Fitting a minibinder to the LytTR-type domain of an Emticicia protein

A tyrosine stands on one strand of this target, an HTH LytTR-type domain-containing protein from Emticicia, offering a partner both an aromatic face and a hydroxyl group. Around it lie acidic and aliphatic side chains, and nearby a strand presents its backbone for hydrogen bonding. We follow a 70-residue minibinder at this site, comparing each mutant with the current lead, the best design up to that point. All structures and outcomes are computed, so the verdicts reflect predictions about the interface and not measurements of affinity.

Target sequence: MNNETLLHIGGRLKIAPKNIRLLKADINYTEVHLDDGRTIISSITLGILEKRLQEFSFFRPNRSVVINLDYVVGFEESSAQIKMENNEIFKISCRRAKHFYDISKPKISGTFMIER

Starting binder: QNKGNIIFDFDDEEEVEMIAEYFYRKANEEERKELNELLEEYKASPDKGKPSEEWKERFQELADRIAARQ

The two are predicted to dock like this:
């Protein structure tokens, strides 16, 4: 699959994964935050959407959020924090930190400082 | 971010109801009254699934306003 593939996100809505900045769980709903600042509200759970996105560059740093790695600009190792392009910060759970480091090495360590 | 809008399909009754429920939980008391009024107008419309453009603008404005306060 490629980033031009449209995925069913909720209702009758389909979106290209490249346009998704991150997804947030909210009780019974998932907020799908787009690259243009707009938001789709979906009744599909975060876990199901994560699975639909598994062939793309997405990462789940904790139970509440799935982020698009294409929008990550930094990682602070000592605090286990991921920084997004819009200065949003997400903490990685301890169990997921090694996985993030392994999948992000080719993309992140070559483009910005872990410490700043 | 100052252009954040909620995207949904006004032509799908189930989606309109789902989005209204989502925002009702997040709304304050005045916004809940506005939501209920919009939903009653929607349900009373003889052309369900095809709300007027004026109704769509009101619903969109309310949803965006509730979202911005979060």
């Amino acid at each position: 699959m490629n980033n031009e593939t449209l995925l069913h996100i909720g209702g009758r809505l389909k979106i290209a994964p490249k346009n998704i900045r991150l997804l947030k769980a909210d009780i019974n709903y998932t907020e799908v935050h787009l690259d243009d600042g707009r938001t789709i509200i979906s009744s599909i759970t975060l876990g199901i959407l994560e699975k639909r996105l598994q062939e793309f560059s997405f990462f789940r740093p904790n139970r509440s959020v799935v982020i698009n790695l294409d929008y990550v600009v930094g990682f602070e190792e000592s605090s286990a924090q991921i920084k997004m392009e819009n200065n949003e910060i997400f903490k990685i759970s301890c169990r997921r930190a090694k996985h993030f480091y392994d999948i992000s090495k080719p993309k992140i360590s070559g483009t910005f400082m872990i410490e700043r | 971010q100052n252009k954040g809008n909620i995207i949904f399909d006004f032509d799908d009754e189930e989606e309109v109801e789902m989005i209204a429920e989502y925002f009702y939980r997040k709304a304050n008391e005045e916004e809940r009254k506005e939501l209920n009024e919009l939903l009653e107008e929607y349900k009373a419309s003889p052309d369900k699934g095809k709300p007027s453009e004026e109704w769509k603008e009101r619903f969109q404005e309310l949803a965006d306003r509730i979202a911005a306060r979060q």

The binder begins with a loop in which Asn5 and Ile7 form backbone hydrogen bonds with target Thr39, while Asp9 and Asp12 pair with target Arg12. Its first helix lays Met18 and Tyr22 against the target's Tyr29 and Ile41, and directs Arg25 and Lys26 toward target Asp26. All mutations are in the binder.

The first mutant carries N5H, in the loop, and its predicted affinity decreases. Histidine keeps the backbone bond that asparagine makes to target Thr39 and adds contact with target Arg38. Elsewhere, binder Ile6 gains contact with target Ile41 as binder Met18 loses it. The ring may be shifting the binder slightly, at a cost that its new contact does not repay.

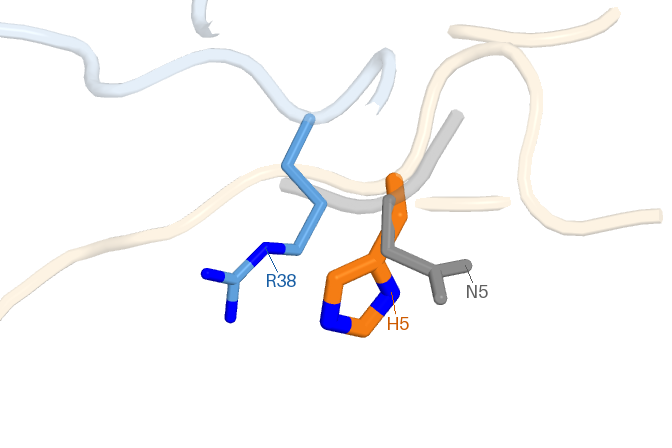
N5H beside target Arg38, with the old side chain in gray, the new one in orange and target residues in blue. The close-ups each come from a single predicted structure, whose polar contacts are dashed; a bond that most other predictions lack is treated as absent in the text.

With Y22L, in the first helix, predicted binding is greatly reduced. The original tyrosine rests against target Tyr29 and Ile41 and hydrogen-bonds to target Glu31. Leucine is shorter and has neither ring nor hydroxyl, which plausibly accounts for the loss, but the mutant's placement is too uncertain for its contacts to be read.

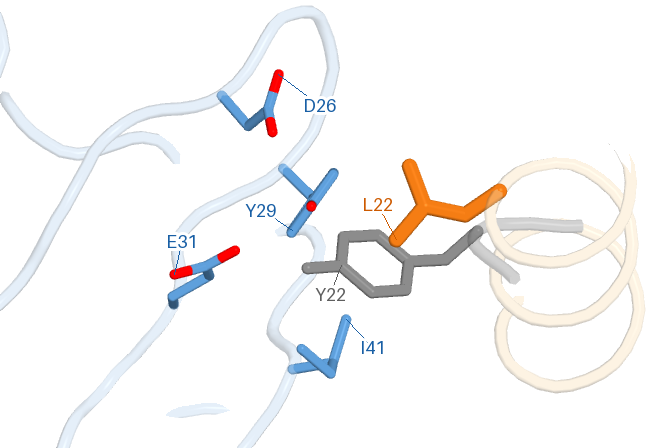
Y22L with target Asp26, Tyr29, Glu31 and Ile41.

One helical turn further along, K26M lowers predicted affinity. The binder's lysine forms a salt bridge with target Asp26, whereas methionine, similar in length but uncharged, finds no lasting partner. The bridge from binder Asp12 to target Arg12 also disappears. Positive charge seems to be what this acidic part of the target rewards.

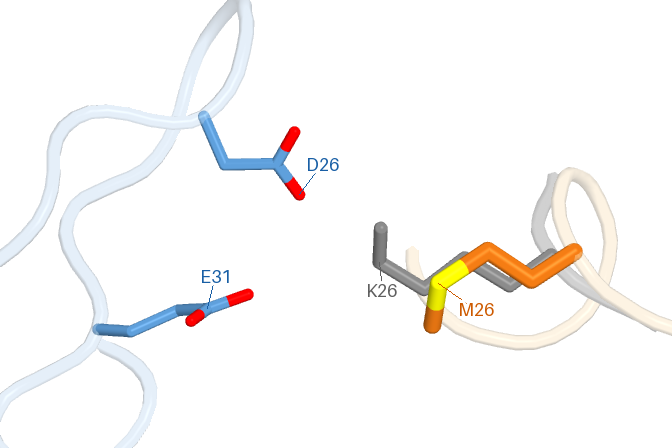
K26M with target Asp26 and Glu31.

Returning to the loop, N5Y reduces predicted binding. Like histidine, tyrosine preserves the backbone bond to target Thr39 and leans against target Arg38. Both rings add a contact and both fare worse than asparagine, suggesting that a small polar residue suits this position, although the contacts do not show why.

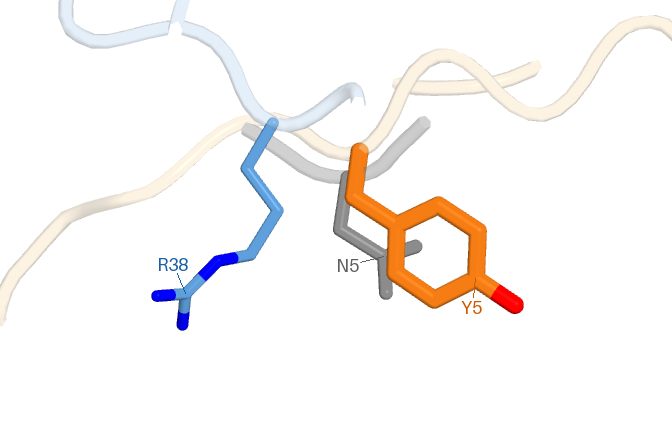
N5Y beside target Arg38.

Predicted affinity is essentially unchanged by I7M. Isoleucine at this loop position lies against target Arg38 and Ile40 while its backbone bonds to Thr39. Methionine does the same and also reaches target Leu34. Its extra reach may be offset by the cost of ordering a more flexible side chain.

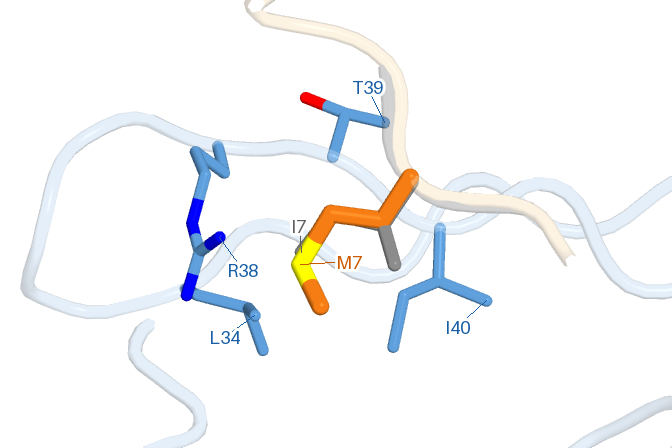
I7M among target Leu34, Arg38, Thr39 and Ile40.

The next mutant is Y22I, for which predicted affinity decreases. Isoleucine still meets target Tyr29 but loses the tyrosine's contact with Ile41 and its hydrogen bond to Glu31. The interface rearranges: binder Ile7 gains contact with target Leu13 and a backbone bond to Ile41, binder Met18 moves from target Ile41 to Ser43, and binder Asp12 releases target Arg12. These adjustments apparently cannot replace what the tyrosine supplies.

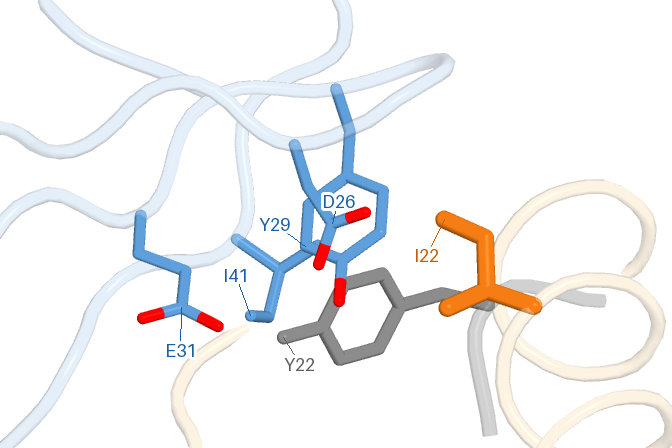
Y22I with target Asp26, Tyr29, Glu31 and Ile41.

The mutation E21K reverses a charge on the first helix, and predicted binding is improved. Glutamate hydrogen-bonds to target Tyr29, while lysine only brushes it, so direct contacts do not explain the gain. One possibility is longer-range electrostatics, since this helix faces the target's acidic Asp26 and Glu31. The mutant becomes the current lead.

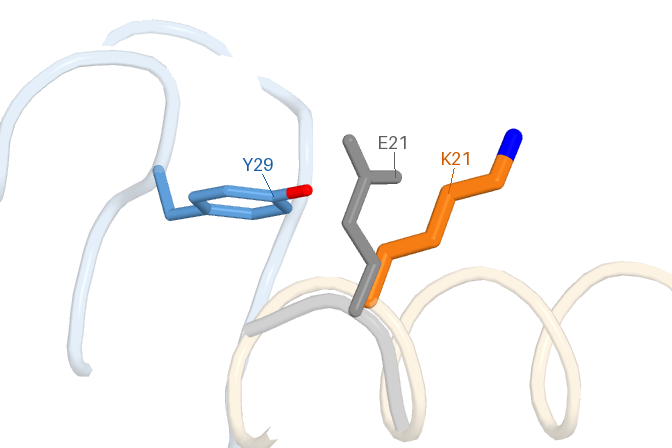
E21K beside target Tyr29.

Adding E15A, near the start of the same helix, increases predicted affinity. The glutamate only grazes target Gly11, Arg12 and Leu13, and alanine makes no persistent contact. Again no new interaction accounts for the result. Alanine favors helices, and it may also relieve the binder of a carboxylate held near the interface without a firm partner. E15A joins E21K in the current lead.

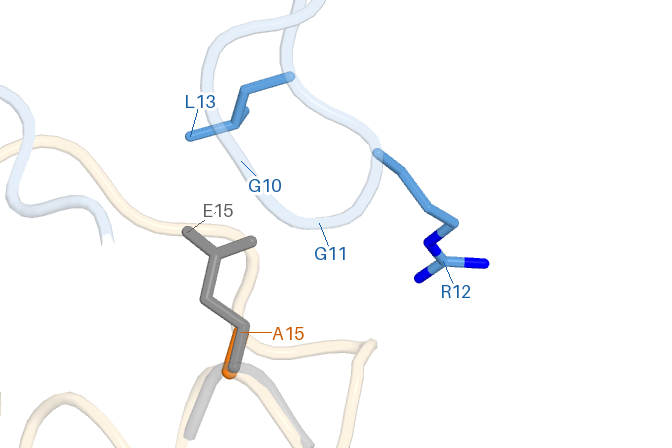
E15A near target Gly10, Gly11, Arg12 and Leu13.

With I6F in the loop, predicted binding is improved. In the current lead, Ile6 makes only glancing contact with target Thr39 and Ile41; phenylalanine settles against both. Binder Asp9 also gains contact with target Leu13, while binder Ile19 loses touch with target Ile41. A broad ring probably covers this stretch of strand better than a short, branched side chain. This mutation is carried forward too.

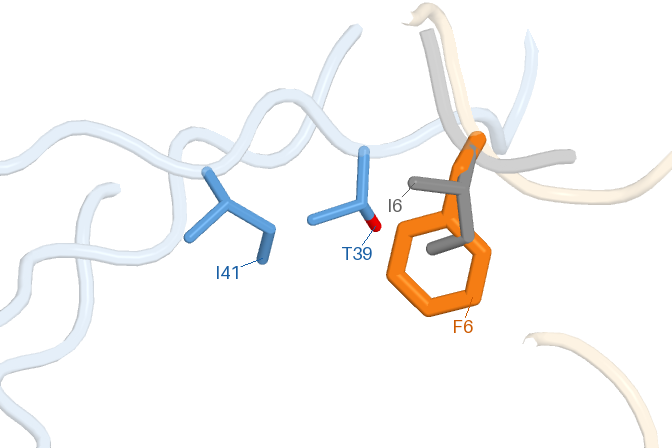
I6F with target Thr39 and Ile41.

At the same position, F6M causes a large decrease in predicted affinity. Methionine touches the same target residues, Thr39 and Ile41, so the identity of its neighbors cannot explain the drop. Taken with the isoleucine result, it suggests that hydrophobicity is not enough here and that the flat, rigid shape of the ring matters. Phe6 stays.

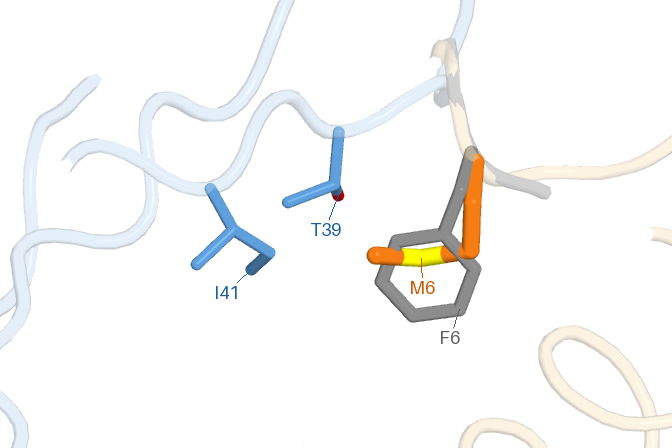
F6M with target Thr39 and Ile41.

The mutation E31D, in the binder's second helix, leaves predicted binding unchanged. Neither glutamate nor aspartate makes sustained contact with the target. Shortening a side chain away from the interface while keeping its charge would be expected to matter little.

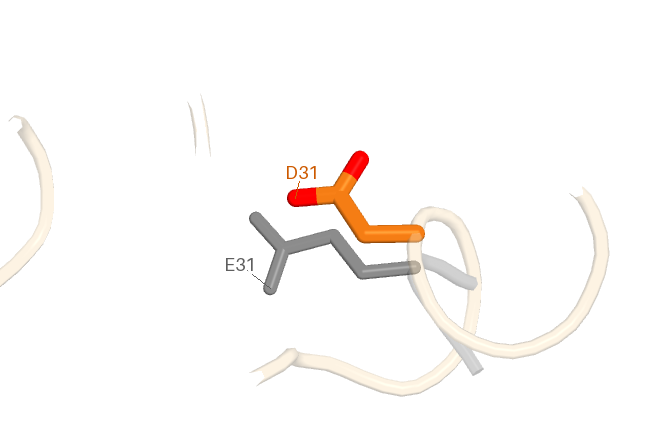
E31D in the binder, with no target residue close enough to be drawn.

For the loop mutation D11Q, predicted affinity holds about level. Aspartate only skims target Arg12, whereas glutamine lies against it. Binder Asp9 also draws against Arg12 and hydrogen-bonds to its backbone, but binder Met18 loses contact with target Ile41. The gains and the loss may cancel.

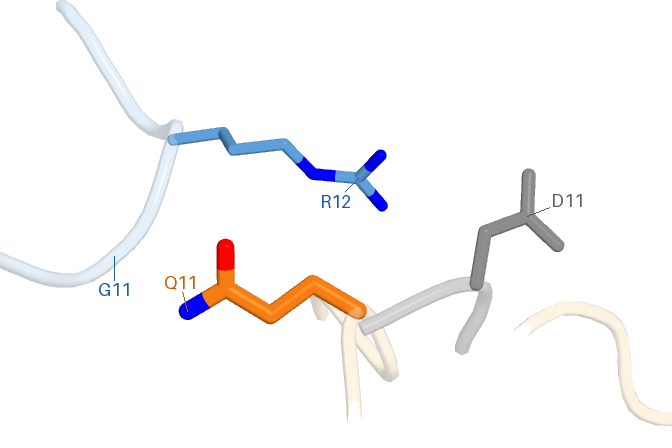
D11Q near target Gly11 and Arg12.

Nor does predicted binding change appreciably with D11E. The longer acid forms a salt bridge with target Arg12 that the aspartate does not make. Binder Asp9 already pairs with this arginine, and a further bridge, probably exposed to water, may be worth little. The current lead keeps Asp11.

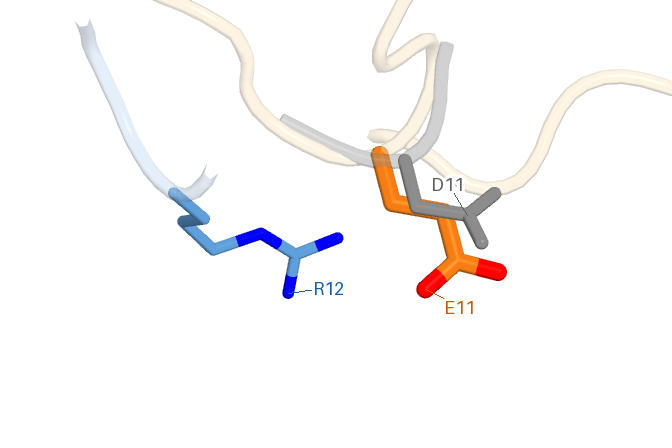
D11E beside target Arg12.

The mutant D9N removes a charge from the loop, and its predicted affinity is about the same. Asparagine gives up the salt bridge to target Arg12, keeps the contact with Leu13 and hydrogen-bonds to the backbone of Gly11. Meanwhile binder Asp12 pairs with the arginine, and binder Met18 touches target Ser42. The acidic residues of this loop appear able to stand in for one another.

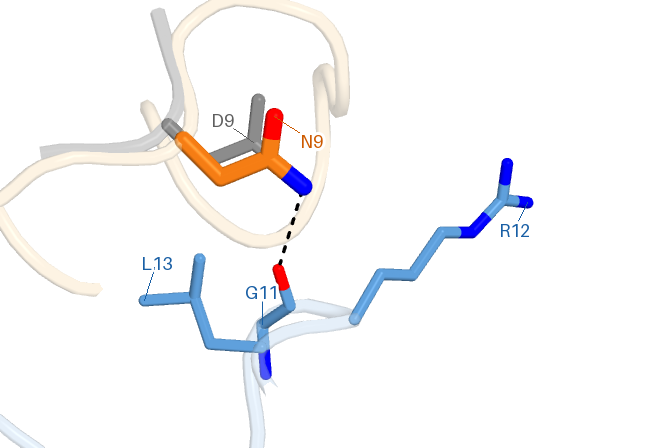
D9N with target Gly11, Arg12 and Leu13.

Near the amino terminus, N2D leaves predicted binding much as it was. Asparagine has only a marginal contact with target Arg38, and aspartate, despite its complementary charge, makes no stable one. This end of the chain may be too mobile to hold a salt bridge.

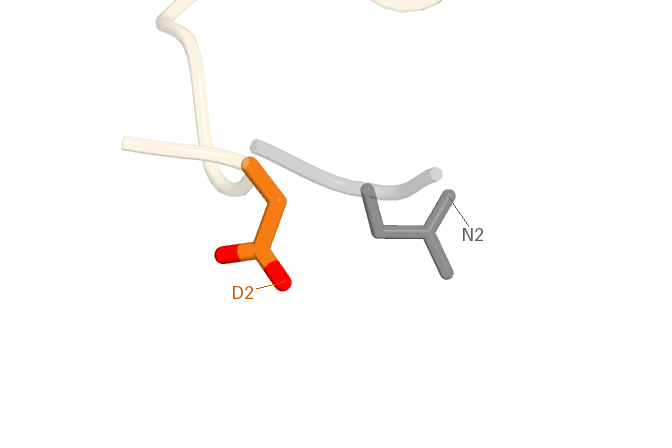
N2D, with the old binder laid onto the new pose and no target residue close enough to be drawn.

With I7Y, predicted affinity is effectively unchanged. Tyrosine retains the backbone bond to target Thr39 and the contact with Ile40 but loses isoleucine's contact with Arg38, while binder Tyr22 gains a hydrogen bond to target Asp26. Isoleucine, methionine and tyrosine all serve about equally, suggesting that the backbone pairing and some cover for Ile40 matter more than exact shape.

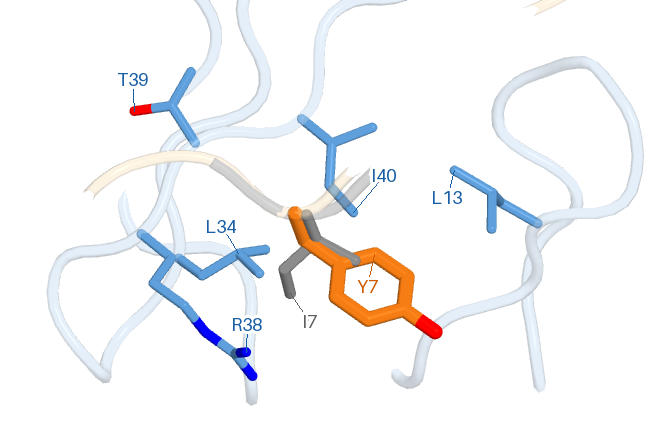
I7Y among target Leu13, Leu34, Arg38, Thr39 and Ile40.

When Y22I is made again, now in the lead carrying E21K, E15A and I6F, predicted affinity decreases sharply. Tyrosine here contacts target Asp26, Tyr29 and Ile41 and hydrogen-bonds to Glu31; isoleucine keeps only Tyr29. Binder Met18 leaves target Tyr29 and Ile41 for Ser43, and binder Arg25 loses its bridge to target Asp26. Binder Ile19 and Phe23 move against target Ile41 without restoring predicted binding. The tyrosine thus seems to position its helical neighbors as well as making contacts of its own.

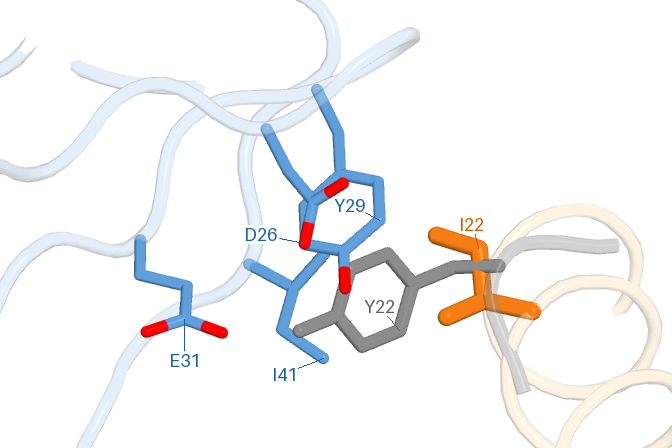
Y22I with target Asp26, Tyr29, Glu31 and Ile41.

The best design overall combines I6F, E15A and E21K. Its predicted binding is greatly improved over the start, and its interface is modelled with confidence.

Final binder: QNKGNFIFDFDDEEAVEMIAKYFYRKANEEERKELNELLEEYKASPDKGKPSEEWKERFQELADRIAARQ

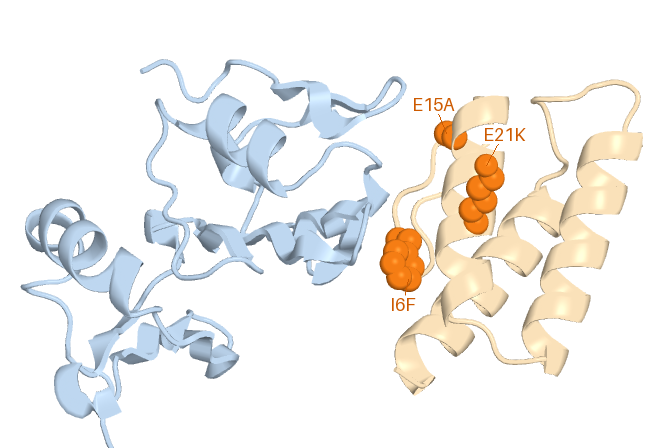
The whole final complex, with the target in pale blue, the binder in pale orange and the side chains that differ from the start as orange spheres.

The predictions favor a binder with aromatic side chains at positions 6 and 22. Phe6 covers target Thr39 and Ile41, and Tyr22 spans target Asp26, Tyr29 and Ile41 while hydrogen-bonding to Glu31, with Met18 providing hydrophobic support alongside. The loop pairs its backbone with target Thr39 through position 5, where asparagine is preferred, and position 7, which accepts several large hydrophobic side chains. Basic residues at 25 and 26 answer target Asp26, and lysine at 21 and alanine at 15 are favored over glutamate. The predictions disfavor aliphatic replacements at 6 or 22, rings at 5 and loss of the charge at 26, and they show no gain from adding contacts with target Arg12.